Engineer: The target is the chemotaxis response regulator CheY from Gammaproteobacteria: MKNALIIDDNAVIREVLRQILMTMDFTRIIDAPNGRLGLQHAIYDQVDVVFLDLELPDIHGISLLSQLKEACTAPVVVITSHSTRENLQQAIQAGAAGFITKPFFGQKIADVLQKLRKRTTNVA

The starting minibinder is: SVEELVEEAKKKGNEIKYFIYGFALFLVKLKKFSEEEGEKVAKKSAERYLRELKEKGLKKSEERQLLAFQVAKSEVEKFLKSR

Modelled complex:
């Protein structure tokens, strides 16, 4: 995994995640401050993983998650401060590949990414 | 161990220590530090982080998180150069 898309309207949170991913050998980090731009990147750019905040200014986050799953084959990892049982269940039903609550650290990101890589290698 | 420092900070609700020790743990594991080296760097990172927080007066949680990562990364890099 070398290309990541970050969809979060908070520029500082995007920068935290960007810096963590750069330490993990990601080479291209695509920023999207809203859902519409996030979806455009998912359609038109090569993306290996999507990190999605459910709290966006323009699109309901669970709805966007469903649209992302239709737009690309990349796994979508939800990162949100709204970690209710309902949000988790809705994210799973919509096809989220992972769910991380804010605040997050590099280890939680690393653990999720390793699980995603395991699923890929298990096919072989 | 740094893991114990992270868990203690989480249990006590100490957000500042939770940020700095959590990021330090990630980086020392990534760089394969010994337990002793990792703990030394994590504590040094926390000392610097507390000073910089006081000087900068960062009020937003996400700004404190970013500073914590930057401090921990800097201290890990300094440690690697001094080995």

Analyst: Every structure and outcome here is predicted, and none rests on measured binding.

Engineer: What does F to Q at binder position 19 do? The phenylalanine lies against target P103 and F105.

Analyst: The variant ranks far worse than the start, our reference, and has no reliable docking. This interface may depend on the ring's nonpolar contact.

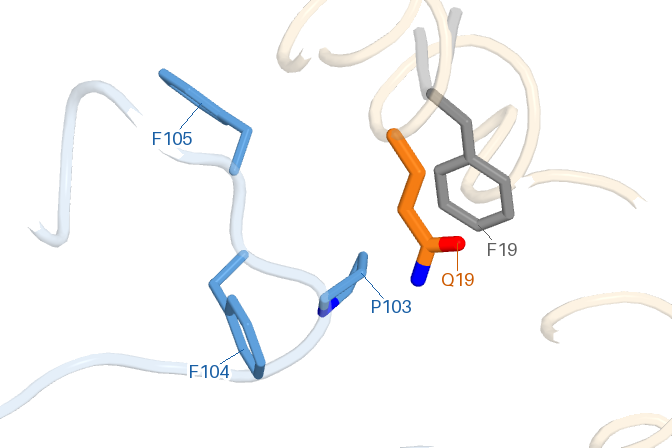
F to Q at position 19, old side chain gray and new orange, with target P103, F104 and F105 in blue. Only one of the repeated predictions is pictured each time, with dashes for its possible hydrogen bonds; a bond that most other predictions lack is treated as absent in the text.

Engineer: And Y to Q at position 18, where the tyrosine rests on target F105?

Analyst: Computed binding goes down sharply. No clear binding mode emerges, perhaps because aromatic packing is lost with nothing to compensate.

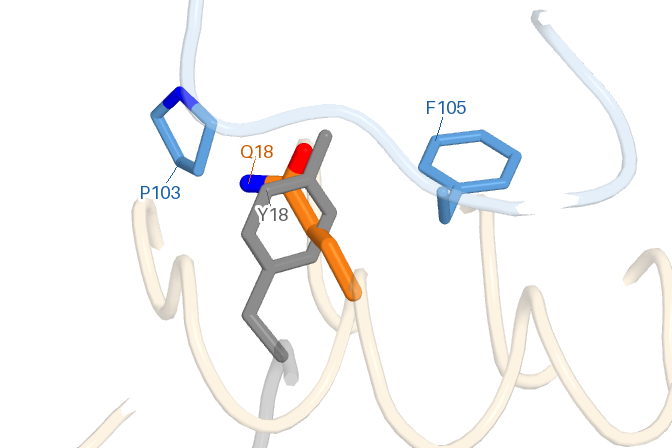
Y to Q at position 18, beside target P103 and F105.

Engineer: What about E to F at position 62? The glutamate hydrogen-bonds to target N10 and touches V12 and I13.

Analyst: That is a much poorer predicted binder, with uncertain placement. A phenylalanine side chain cannot make that hydrogen bond, a plausible cause.

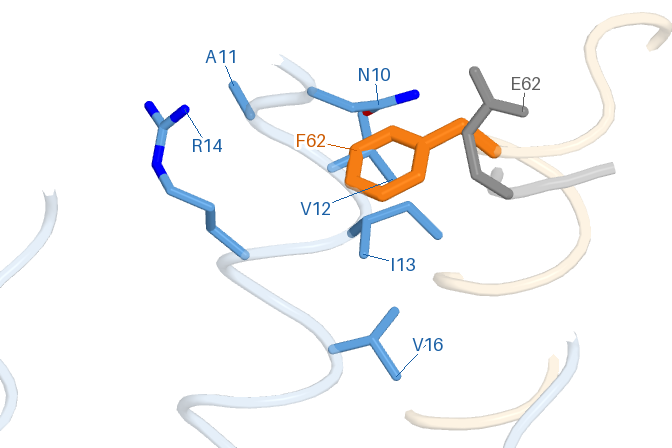
E to F at position 62, overlaid on the reference pose near target N10, V12 and I13.

Engineer: Suppose I to F at position 16, L to F at 66 and F to Y at 69 come together. Binder I16 has no consistent target contact, L66 meets target V12, E15 and V16, and F69 meets target Q19, I20 and T23.

Analyst: The combination is computed to be strongly unfavorable. Its contacts are unresolved, and no single mutation can be blamed.

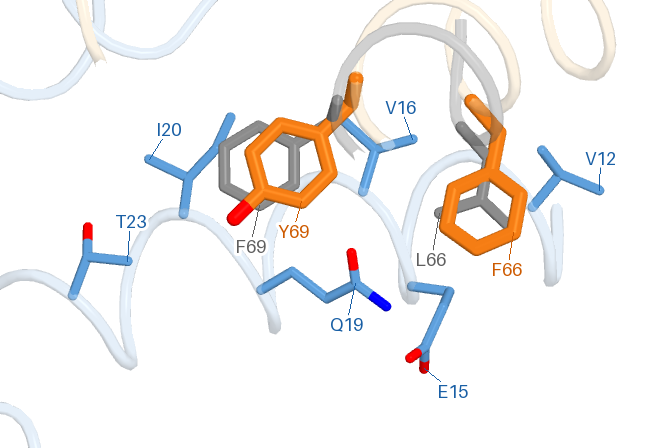
L to F at position 66 and F to Y at 69, facing target V12, V16, Q19 and T23.

Engineer: What if those mutations at 66 and 69 instead accompany Y to Q at position 18, replacing the ring on target F105?

Analyst: It ranks far below the reference, without a dependable complex. The mutation at 18 is already unfavorable alone, so this says little about the others.

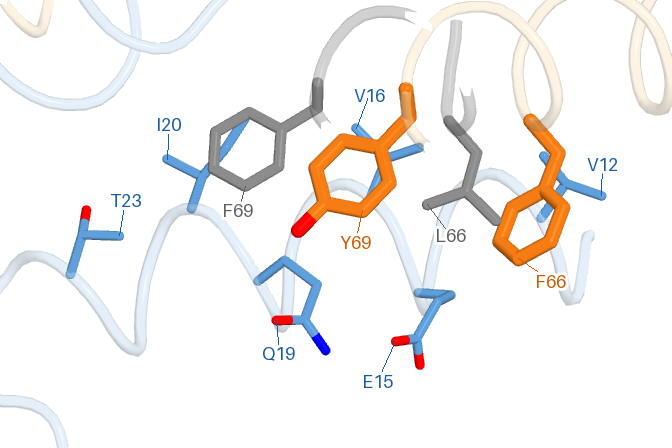
F to Y at position 69 and L to F at 66, along target V12, E15, I20 and T23.

Engineer: How about F to W at position 23, K to Y at 29 and E to L at 62? Binder F23 contacts target I20 and F105, K29 grazes target Q107, and E62 bonds to target N10.

Analyst: Computed binding falls steeply, leaving the geometry unclear. Tryptophan's bulk or the loss of the glutamate could be responsible.

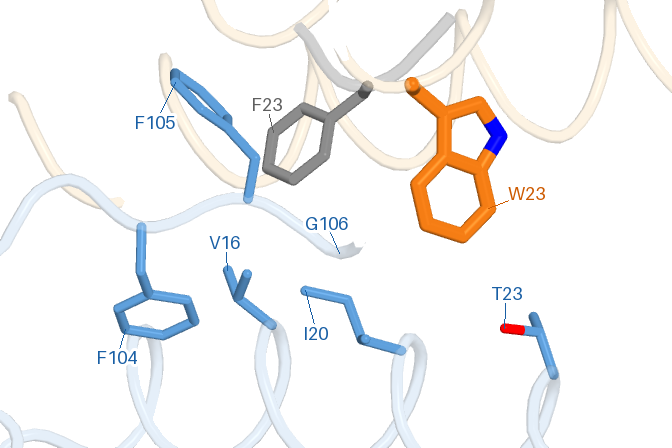
F to W at position 23, overlaid on the reference pose near target I20, F105 and G106.

Engineer: And F to Y at position 69 alone, on the ring touching target Q19, I20 and T23?

Analyst: It ranks much worse and cannot be placed reliably. The added hydroxyl may be hard to accommodate in this version of the interface.

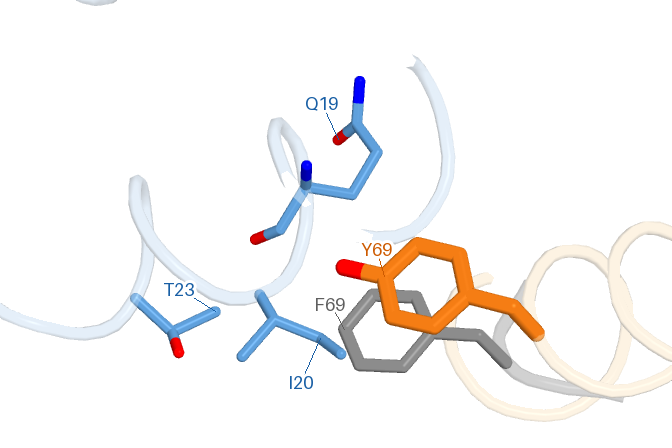
F to Y at position 69, beside target Q19, I20 and T23.

Engineer: What comes of F to I at position 26, L to Y at 30 and Q to S at 70? Binder F26 sits among target I20, M24, G106 and Q107, L30 touches target T23, and Q70 brushes target Q19.

Analyst: A far poorer predicted binder, with no settled orientation. Isoleucine may not span the patch that the ring covers, though its effect is not isolated.

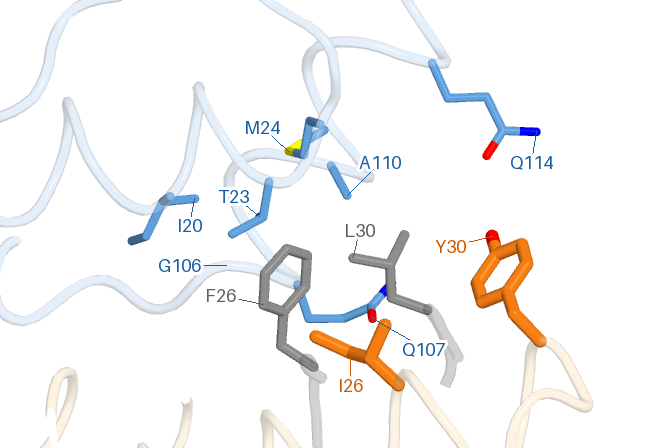
F to I at position 26 and L to Y at 30, overlaid on the reference pose near target I20, T23, M24 and Q107.

Engineer: What about Y to Q at position 18, F to N at 23 and F to Y at 69? The first two rings touch target F105, the second also I20, and the third Q19, I20 and T23.

Analyst: This ranks far better and becomes the reference, carrying all three mutations forward. Binder Q18 only skims target F105. Binder N23 stays against F105 and hydrogen-bonds to the target's G106 backbone. Binder Y69 lies on target Q19 and I20, bonding to the Q19 backbone and to T23. The unchanged binder Q65 gains a hydrogen bond to the backbone of target F104.

The mutations at 18 and 69 are each unfavorable alone, so context matters. Perhaps the smaller asparagine lets the helices settle where polar groups find partners, but no variant tests it separately.

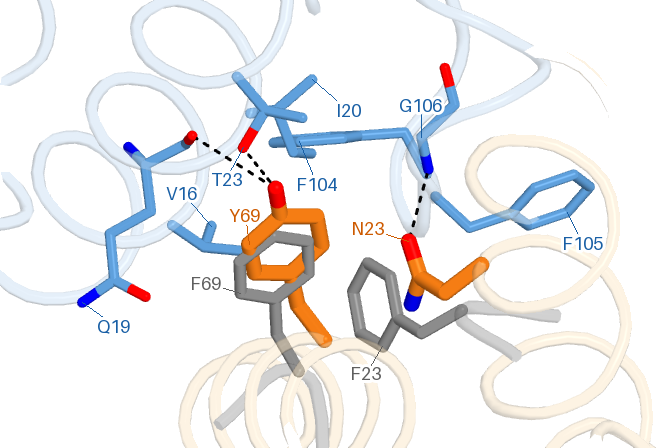
F to Y at position 69 and F to N at 23, with target Q19, T23, F105 and G106.

Engineer: From there, how do Q to V at position 18, E to H at 62 and L to M at 66 fare? Binder Q18 skims target F105, E62 bonds to target N10, and L66 covers target V12, E15 and V16.

Analyst: Computed binding drops far below the new reference. With no trustworthy contacts to inspect, disruption of the N10 bond is only a guess.

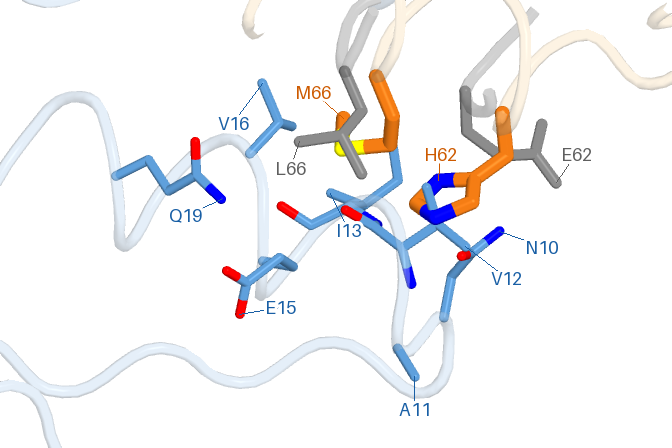
L to M at position 66 and E to H at 62, overlaid on the reference pose near target N10, V12 and V16.

Engineer: And just L to F at position 66, against target V12, E15 and V16?

Analyst: That is computed to be highly unfavorable, and the docking becomes uncertain. The ring is probably too bulky or rigid for a spot that suits leucine.

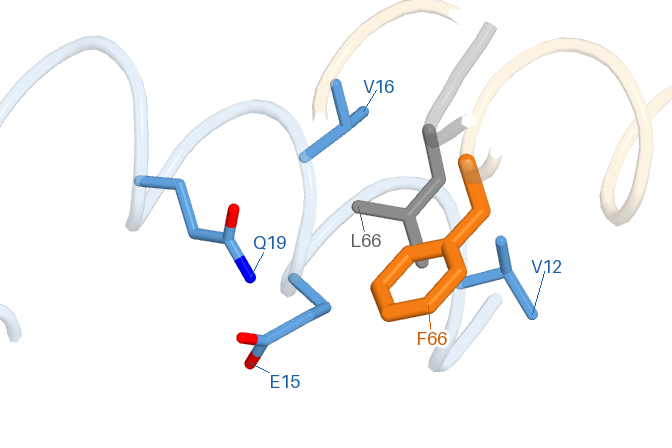
L to F at position 66, overlaid on the reference pose by target V12, E15 and V16.

Engineer: What of F to G at position 19, L to M at 25 and E to Y at 62? The old residues contact target P103, Q107 and the N10 region, respectively.

Analyst: The variant ranks much worse, with no convincing complex. Glycine may destabilize the binder's helix, and tyrosine may not reproduce the glutamate's bond.

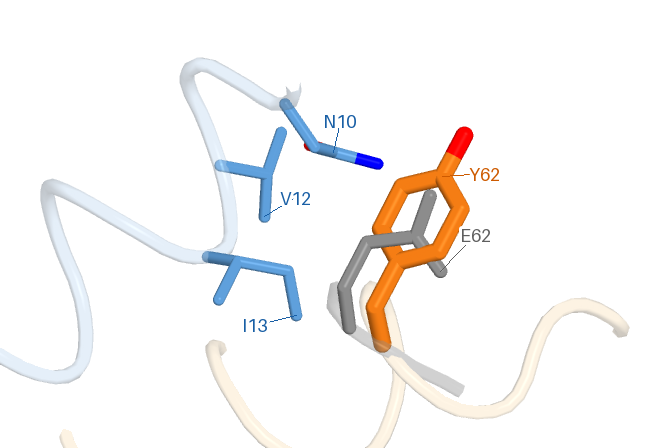
E to Y at position 62, near target N10, V12 and I13.

Engineer: Then L to Y at position 30, Q to Y at 70 and K to S at 73? Binder L30 rests on target T23, while Q70 and K73 lightly touch target Q19 and T23, respectively.

Analyst: It is a much poorer predicted binder whose placement is unresolved. The tyrosines might crowd the edge of the interface.

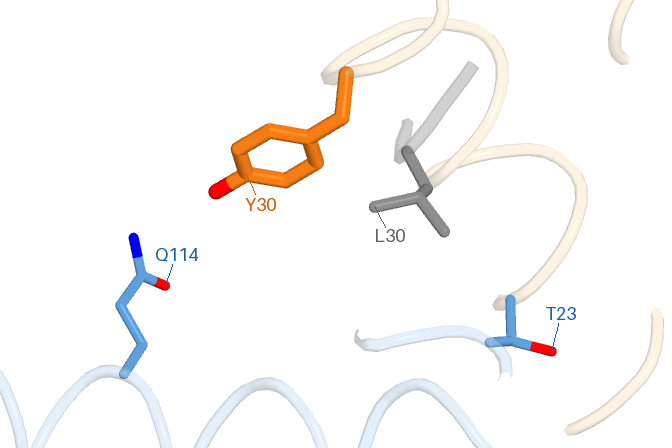
L to Y at position 30, overlaid on the reference pose with target T23 and Q114.

Engineer: How about K to H at position 29, L to E at 30 and Q to S at 70? Besides the leucine on target T23, these replace faint contacts with target Q107 and Q19.

Analyst: Computed binding goes down a long way, and no clear arrangement remains. A charge in place of leucine's nonpolar contact could contribute.

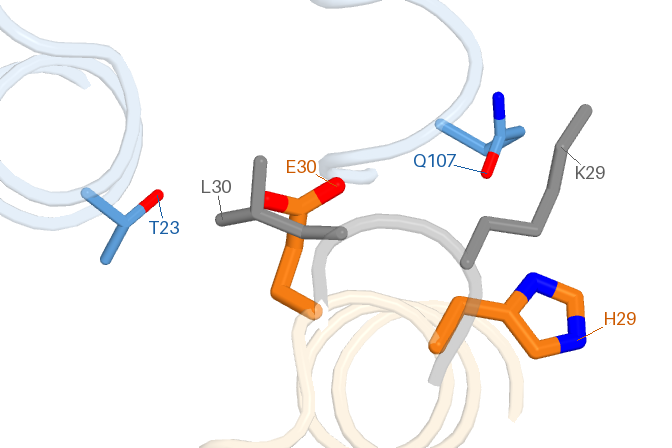
K to H at position 29 and L to E at 30, near target T23 and Q107.

Engineer: And F to Y at position 19, F to Q at 26 and Q to V at 65? Binder F19 and Q65 touch target P103, Q65 bonds to target F104, and F26 now spans target I20, T23, M24, G106, Q107 and A110.

Analyst: Together they rank far worse, giving no reliable structure for the pair. Losing the broad ring contact or the glutamine's hydrogen bond could explain it.

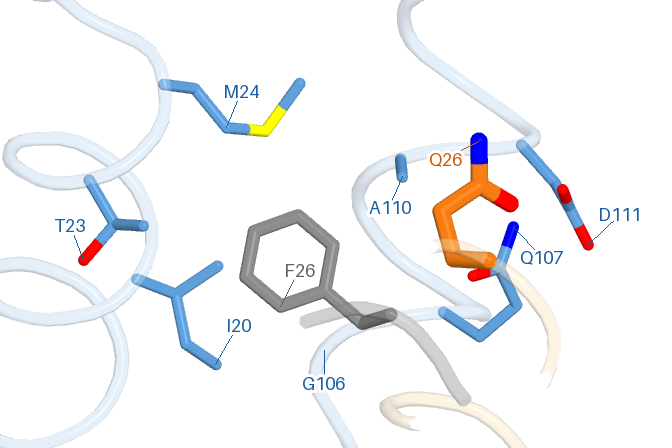
F to Q at position 26, overlaid on the reference pose among target I20, M24, Q107 and A110.

Engineer: What does F to Q at position 19 do in this reference, where the ring rests only on target P103?

Analyst: Computed binding goes up greatly, and the mutation is kept. Binder Q19 hydrogen-bonds to the backbone of target F104. The same mutation is strongly unfavorable in the starting design. Here the ring no longer lies against target F105, so it probably costs less to lose, and the amide can apparently reach a backbone partner.

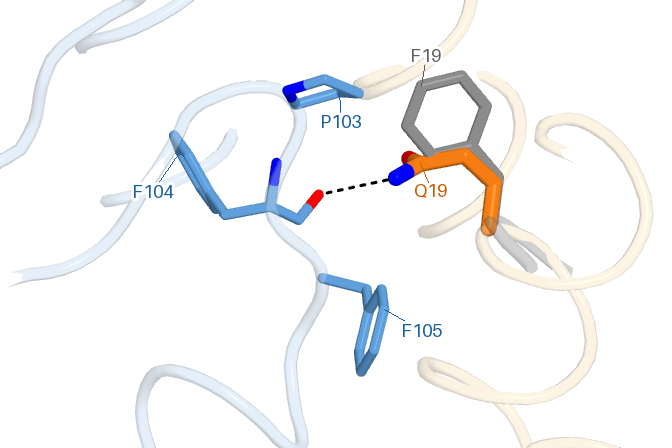
F to Q at position 19, with target P103, F104 and F105.

Engineer: Which design ranks best overall?

Analyst: The one with binder Q18, Q19, N23 and Y69, which ranks far above the start and has a confidently predicted interface: SVEELVEEAKKKGNEIKQQIYGNALFLVKLKKFSEEEGEKVAKKSAERYLRELKEKGLKKSEERQLLAYQVAKSEVEKFLKSR

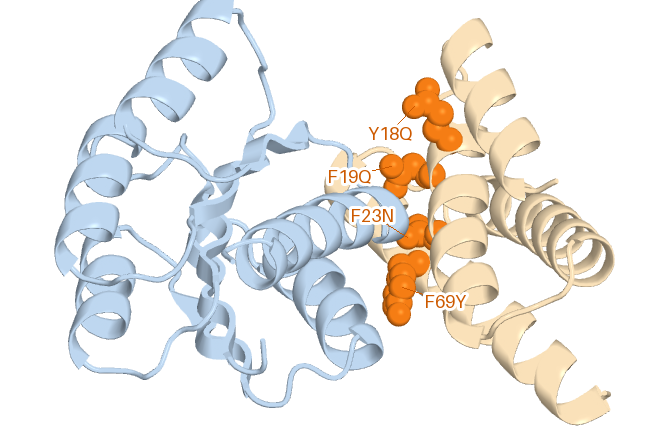
The final complex, target pale blue and binder pale orange, with side chains that differ from the start as orange spheres.

Engineer: So what does this target want from a binder?

Analyst: The predictions favor amides at binder positions 19, 23 and 65 that bond to the target backbone at F104 and G106, and a tyrosine at 69 that bonds to target Q19 and T23. These choices depend on context: Y69 and Q18 are favorable only in designs that also carry N23, and glutamine at 19 only after those three.

The favored designs also keep binder F26 across the patch around target I20 and M24, leucines at 30 and 66, and E62 beside target N10. The evidence for 26 and 30 comes only from combined mutations. The predictions argue against phenylalanine at 62 or 66, and against dismissing a polar mutation on its result in one background.